Editing a minibinder against the regulatory protein RecX

The starting design was a helical minibinder of 68 residues, directed at the regulatory protein RecX from the Bacteroidota/Chlorobiota group. All structures and binding outcomes described here were computed, not measured.

Target sequence, possibly one domain of the protein: MRPNEFKFNDKNPLSDLIPDEIYEKLYSRGFINEKSVRDYIIRKKFEALKAQNIPASKAIELIREDYPYLQFDTIRKIIYQTKK

Starting binder sequence: PSPEEILAEQLADSFEEFEDEVDEDELEELAEMVKNDKKSQKTILGKMIYKLLMRMLKKKKKKKKKNN

Structure prediction before any mutation:
């Protein structure tokens, strides 16, 4: 049981932004870059942890519990290195 | 830029990559769905998706007229 999960919909990970039907149609056509969606979720999780006054390093470690195959530095780059 | 703005720009790249592979009738249907959805009209992502869909529709309609 995970009491401290950020509530992103697994069926539609962008449910806060667009409805399920639109997401599903975009996904089926290849318009949804799964890496970009994952990075969005990571950035939102980091924002929520920072709002709880959790230090950045600890916040990244907590995010890694959901993404154990991503290196710490990969997640740090996702959070701090945005496309110019 | 906010996480939503970054996502919208990254998805715009995906739209450009796959725009020629999508049927005009399906694009019209999807654009109408996005246009009429209140959540999508209020978010940066929804607005960007609509703009991208309309751009693709205009490109396909120009190509269709020239190929006739």
């Amino acid at each position: 049981m995970r009491p401290n999960e950020f509530k992103f919909n697994d069926k539609n990970p962008l449910s806060d932004l667009i409805p399920d039907e639109i997401y599903e149609k975009l996904y089926s056509r290849g318009f949804i870059n799964e890496k970009s969606v994952r990075d969005y979720i990571i950035r939102k999780k980091f924002e929520a942890l920072k709002a709880q006054n959790i230090p950045a390093s600890k916040a990244i470690e907590l995010i890694r519990e959901d993404y154990p195959y991503l290196q710490f530095d990969t997640i740090r780059k996702i959070i701090y290195q945005t496309k110019k | 830029p906010s996480p939503e703005e970054i996502l919208a720009e990254q998805l715009a790249d995906s739209f450009e990559e796959f725009e020629d592979e999508v049927d005009e009738d399906e694009l019209e249907e999807l654009a109408e769905m996005v246009k009429n959805d209140k959540k999508s009209q209020k978010t940066i992502l929804g607005k960007m998706i609509y703009k991208l869909l309309m751009r693709m529709l205009k490109k396909k309609k120009k190509k269709k007229k020239k190929n006739n």

The binder's first helix lay along the target, with P3 near target Y40 and R43, L7 against target L14, S36 and Y40, and S14, F15 and F18 around target F31. Its second helix covered target I22, K25, L26 and R29. Further along, binder K39 and T43 hydrogen-bonded to the backbone of the target loop that carries S15 and L17. Each new design was made from, and compared with, the best so far, called the template.

1. The binder bearing F to M at position 15 and F to K at position 18 was predicted to engage the target more tightly than the starting design. Both new side chains still touched target F31, although position 15 lost target L26 and position 18 lost target G30. Binder L45 gained target I18, while binder M56 left F31. Flexible chains may have fitted around F31 more easily than two rigid rings, but the contacts did not establish this. Both edits were carried forward.

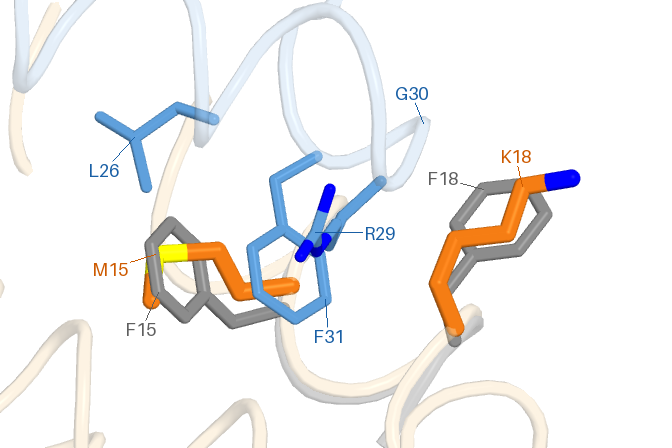
F to M at position 15 and F to K at position 18 beside target L26, G30 and F31, with old side chains gray, new ones orange and target residues blue. These views use one predicted model apiece and draw its polar contacts as dashes; the text counts only contacts that most of the models share.

2. Following L to I at position 11, V to S at position 34 and D to L at position 37, predicted affinity turned out lower. Binder I11 only grazed target I32, and S34 only grazed target I22, whereas the old residues had rested against them. Binder L37 kept target P19 and I22. Poorer hydrophobic packing was a plausible cause, and the template was retained.

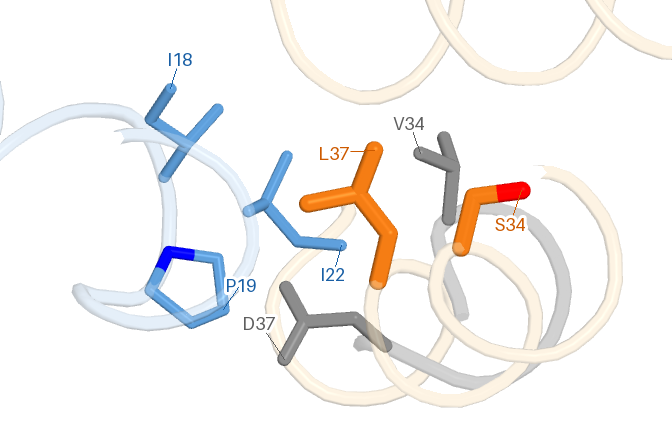
V to S at position 34 and D to L at position 37, with target I18, P19 and I22.

3. E to H at position 9 and G to S at position 46 likely made a looser binder than the template, according to the prediction. Position 9 lost a marginal contact with target K84, and binder I6 lost target T82. Binder S46 added a hydrogen bond to the backbone of target L17, where glycine had only brushed target I18. The contacts gave no clear explanation, and both edits were dropped.

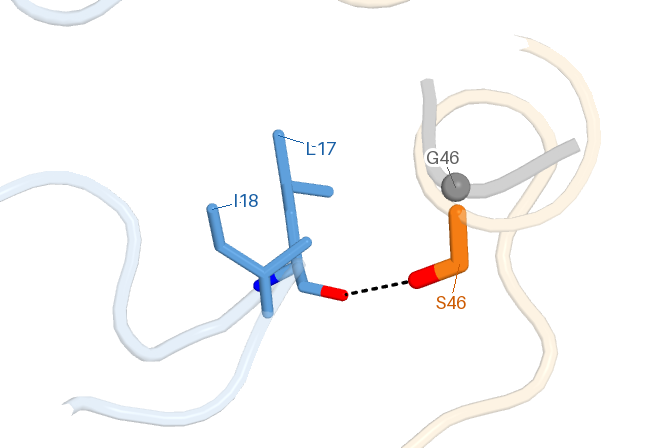
G to S at position 46, with target L17 and I18.

4. Q to R at position 10 was flagged by the prediction as probably indistinguishable from the template. Arginine gave up the hydrogen bond to target S36, made one to the backbone of target K83, and brought positive charge close to target K35 and R43. Gains and losses may have cancelled, and Q10 stayed.

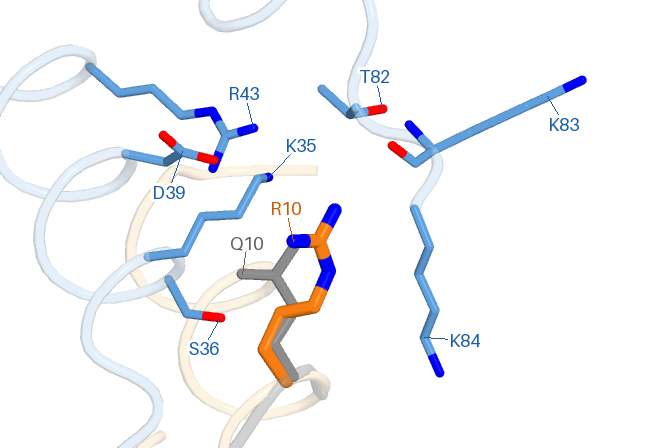
Q to R at position 10, with target K35, S36, R43 and K83.

5. With L to M at position 27, L to K at position 30 and T to F at position 43, the binder was expected to underperform the template by a wide margin. It could not be placed reliably on the target, so its contacts were unknown. In the template, L27 had no lasting target contact, L30 lay against target K25, and T43 bonded to the backbone of target L17. A charge near K25 or a bulky ring near L17 could have been responsible. None of the edits was kept.

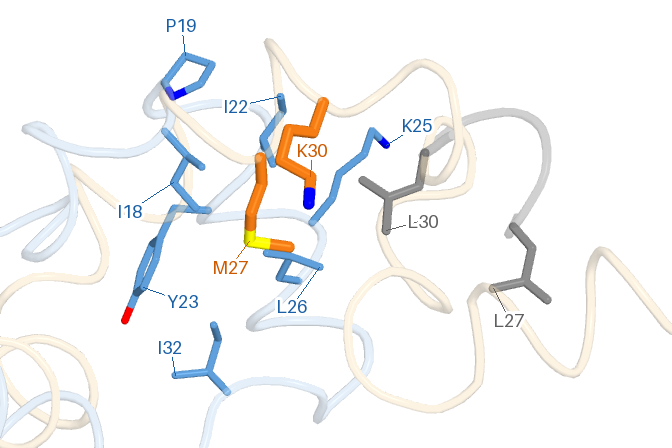
L to M at position 27 and L to K at position 30, laid onto the template's pose, with target I22, K25 and L26.

6. The binder bearing L to V at position 11, E to Y at position 29 and K to Y at position 39 was predicted to engage the target less tightly. Binder V11 still met target I32, but Y29 lost the salt bridge to target K25. Binder Y39 lost the hydrogen bond to the backbone of target S15 and only skimmed target L17. Either missing polar interaction might have mattered, and the template stood.

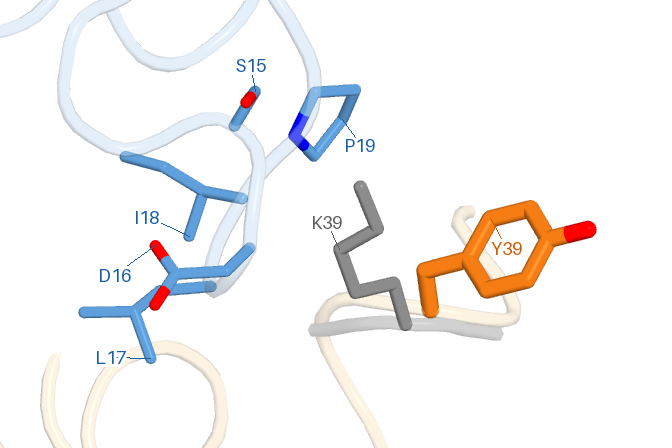
K to Y at position 39, with target S15, L17 and I18.

7. Following D to T at position 37 and L to Q at position 53, computed affinity was essentially unchanged. Binder T37 kept target P19 but lost I22, and position 53 exchanged a faint contact with target F31 for one with R29. Elsewhere, binder E26 lost its salt bridge to target R29, while binder S14 gained a hydrogen bond to the F31 backbone. These shifts apparently balanced, and neither edit was adopted.

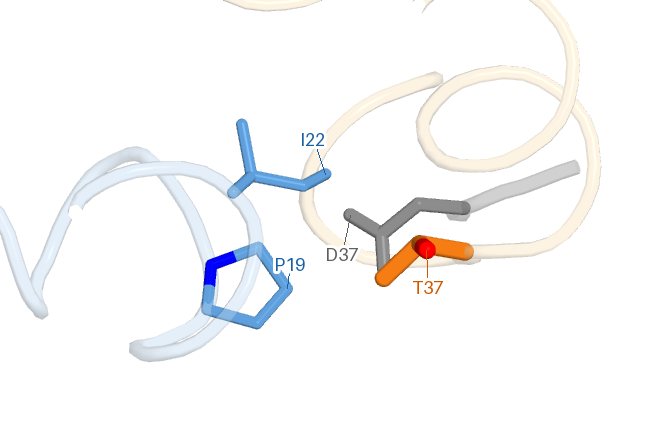
D to T at position 37, with target P19 and I22.

8. L to K at position 7 likely made a far looser binder, according to the prediction. Leucine had nestled among target L14, S36, V37 and Y40, whereas lysine touched only Y40 and R43. Binder Q10 also lost its hold on target S36. This lone edit suggested that the largely nonpolar pocket would not accept a charge, which is costly to remove from water. L7 was retained.

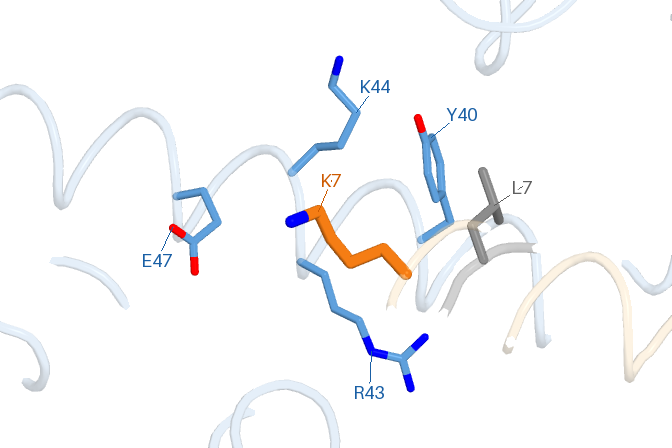
L to K at position 7, with the old binder laid onto the new pose, beside target Y40, R43, K44 and E47.

9. L to M at position 11, S to N at position 14 and S to A at position 40 were flagged as probably equal to the template in predicted binding. Binder M11 kept target I32, and position 40 remained marginal. Binder N14 hydrogen-bonded to the backbone of target G30 and F31, where serine had made only light contact. These bonds brought no evident net benefit, and the edits were left behind.

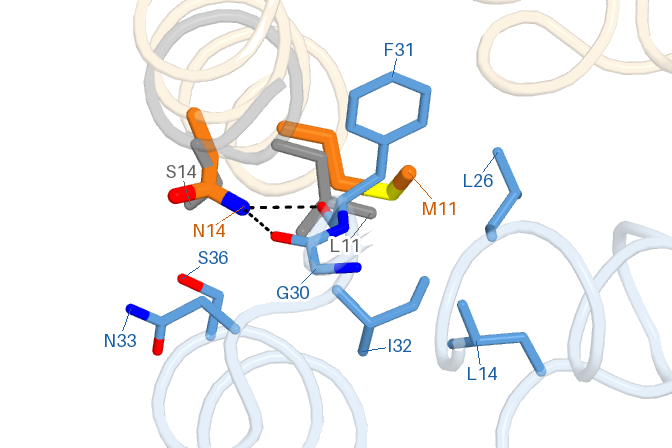
L to M at position 11 and S to N at position 14, with target G30, F31 and I32.

10. With L to M at position 7, the binder was expected to track the template closely. Methionine reached the same target residues as leucine: L14, S36, V37 and Y40. Set beside the lysine result, this suggested that the pocket needed hydrophobic character more than one exact shape. The template kept L7.

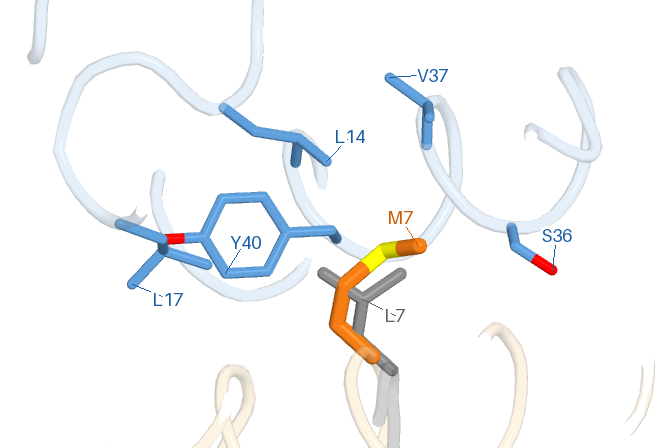
L to M at position 7, with target L14, S36, V37 and Y40.

11. The binder bearing S to H at position 14 was predicted to engage the target more tightly. Serine had scarcely reached target F31 and N33. Histidine hydrogen-bonded to the backbone of target G30 and also lay against F31, I32 and N33. Since the asparagine in design 9 had offered hydrogen bonds without such packing, the combination probably accounted for the gain. This design became the template.

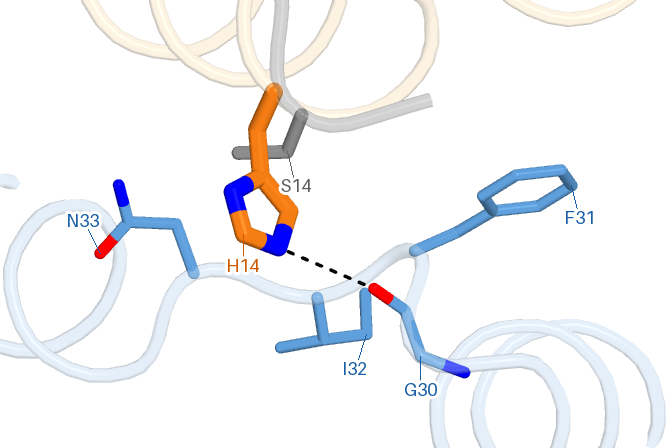
S to H at position 14, with target G30, F31, I32 and N33.

12. Following L to M at position 11, H to Q at position 14 and K to R at position 63, predicted affinity turned out about the same. Binder Q14 reproduced the hydrogen bond and packing of histidine, suggesting that reach and polarity mattered more than a ring. Binder M11 kept target I32 but lost N33, and position 63 stayed clear of the target. The template was unchanged.

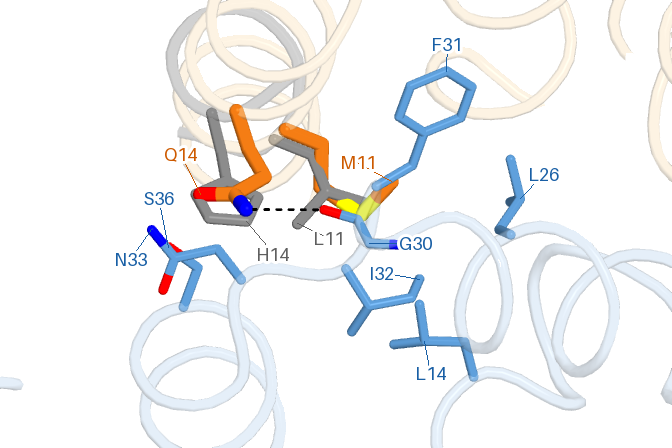
L to M at position 11 and H to Q at position 14, with target G30, F31, I32 and N33.

13. K to V at position 39 and S to L at position 40 likely made a looser binder, by prediction. Binder L40 added packing against target I18, P19 and I22, but V39 lost all of lysine's contacts with target S15, L17 and I18. Binder T43 also lost its hydrogen bond to target L17. As in design 6, a weakened grip on this loop was a possible cause. Both edits were discarded.

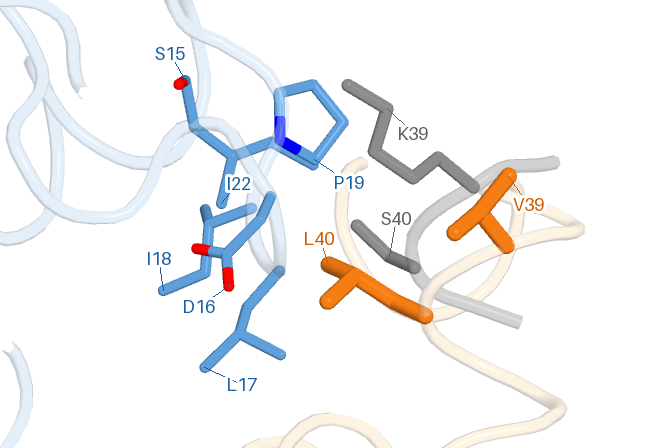
K to V at position 39 and S to L at position 40, with target S15, L17, I18, P19 and I22.

14. L to I at position 27, M to I at position 56 and N to Q at position 68 were flagged by the prediction as probably tighter than the template. Position 27, which by now touched target F31, kept that contact. Position 56 lost its slight touch on F31, position 68 remained away from the target, and binder E26 lost its salt bridge to target R29. The contacts did not explain the improvement. All three edits were carried forward.

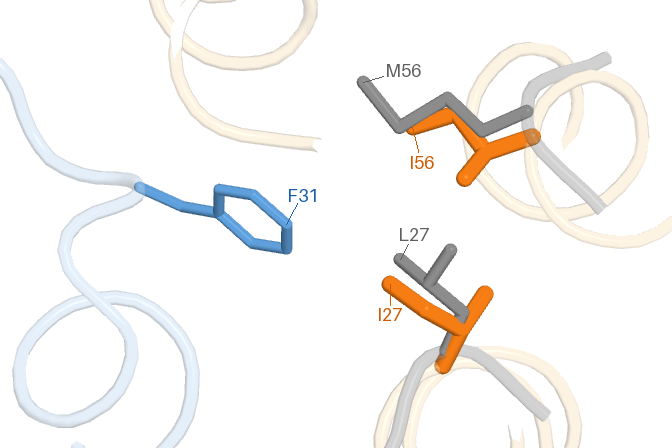
L to I at position 27 and M to I at position 56, with target F31.

15. With L to M at position 11 and E to A at position 19, the binder was expected to match the template. Binder M11 traded packing against target I32 and N33 for light contacts with L14, L26, F31 and I32. Position 19 only brushed target F31, before and after. Methionine again seemed tolerated at position 11, but neither edit was kept.

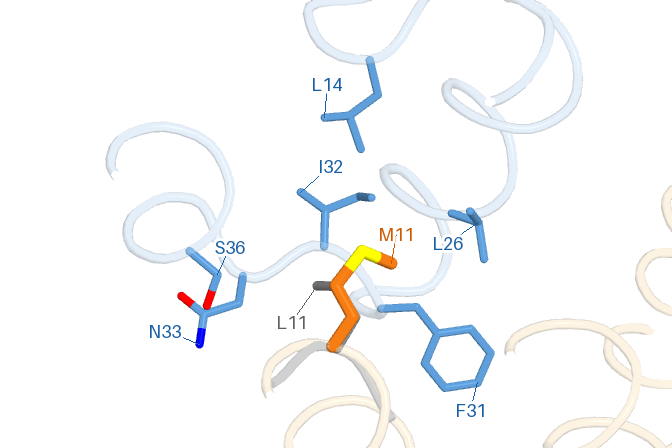
L to M at position 11, with target L14, L26, F31, I32 and N33.

16. The binder bearing L to I at position 30, S to A at position 40 and K to R at position 47 was predicted to engage the target as tightly as the template. Binder I30 kept target L26 and exchanged F31 for K25, while positions 40 and 47 contributed little contact. The salt bridge to target R29 passed from binder E29 to E26, apparently an even trade. The template remained.

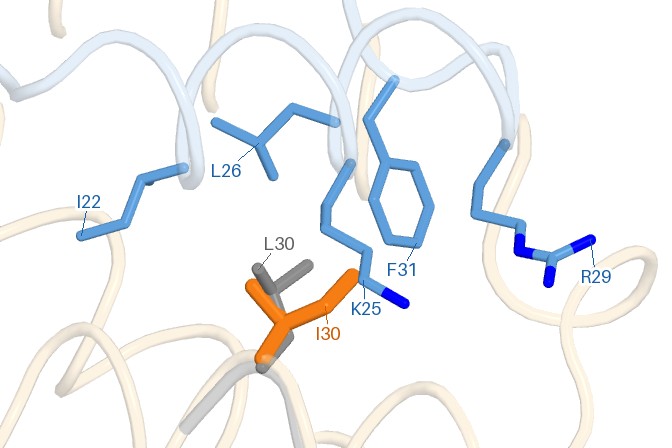
L to I at position 30, with target K25, L26, R29 and F31.

17. Following L to M at position 11, L to I at position 30 and I to L at position 44, computed affinity was again about the same. Binder I30 and the salt bridge shifted as in design 16, M11 kept target I32, and position 44 stayed off the interface. Binder I49 lost target L26. These conservative exchanges seemed tolerable but were not adopted.

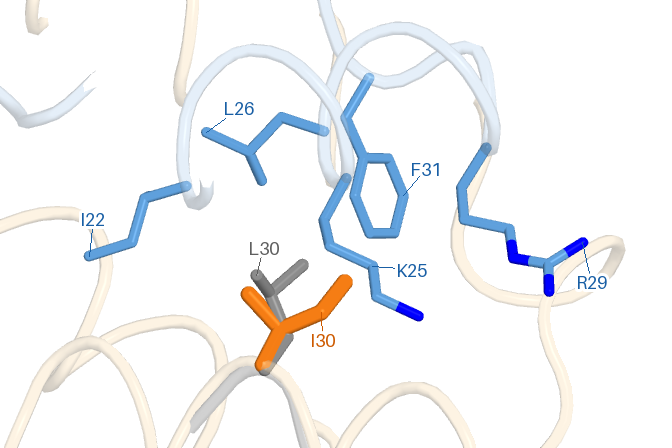
L to I at position 30, with target I22, K25, L26 and F31.

18. D to E at position 25 likely left the binder neither tighter nor looser, according to the prediction. Neither side chain made lasting contact with the target, and the charge was preserved, which fitted the result. Binder L30 gained target K25 without evident benefit, and D25 stayed.

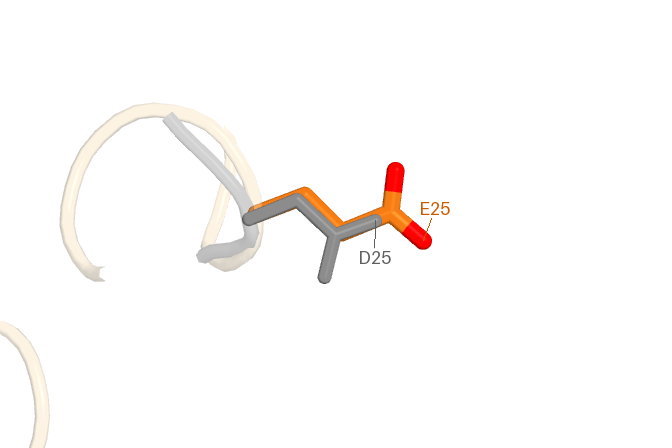
D to E at position 25, with no target residue close enough to be drawn.

19. E to N at position 19 and L to F at position 45 were flagged as probably looser than the template in predicted binding. Binder N19 moved closer to target F31, and F45 kept leucine's contacts with target L17 and I18. However, binder T43 lost its hydrogen bond to L17, and binder I49 lost target L26. The larger ring may have displaced its neighbors. Neither edit was kept.

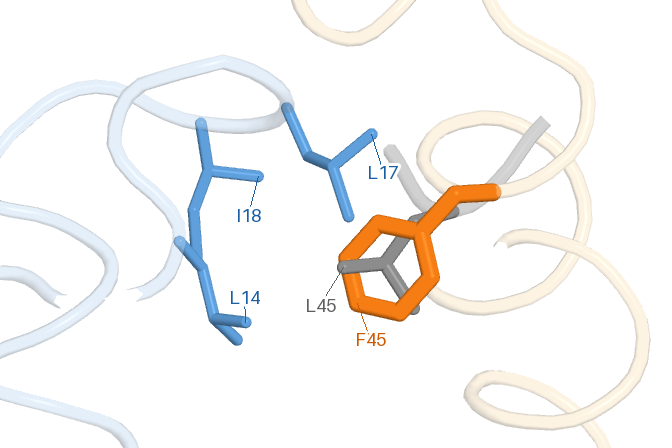
L to F at position 45, with target L14, L17 and I18.

The best design overall was design 14, which carried H14, M15, K18, I27, I56 and Q68. It was predicted to bind far better than the starting design, and its interface was modelled with confidence.

Final binder sequence: PSPEEILAEQLADHMEEKEDEVDEDEIEELAEMVKNDKKSQKTILGKMIYKLLMRILKKKKKKKKKNQ

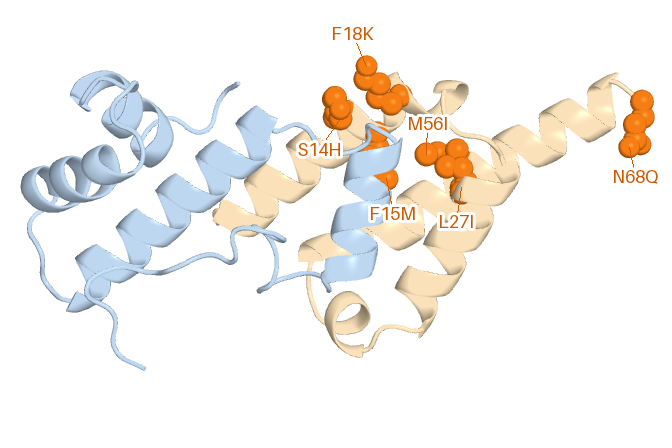
The final complex, with the target pale blue, the binder pale orange and side chains that differ from the start as orange spheres.

The predictions favored a hydrophobic side chain, leucine or methionine, at binder position 7, facing target L14, S36 and Y40. At position 14 they favored histidine or glutamine, able both to bond to the backbone of target G30 and to lie against F31, I32 and N33. Binder M15, K18 and I27 also surrounded F31, though their individual contributions were never isolated. Leucine or methionine suited position 11, and leucine or isoleucine suited position 30. At the target loop from S15 to I18, the favored designs kept binder K39 and T43 for backbone hydrogen bonds and L45 for packing.

The clearest thing to avoid was a charge like that of lysine at position 7. Less certainly, because they came with other edits, the predictions disfavored isoleucine or valine at position 11, lysine at 30, serine at 34, replacement of K39, and phenylalanine at 43 or 45. An added hydrogen bond or contact did not by itself ensure tighter predicted binding, especially when existing interactions were lost in exchange.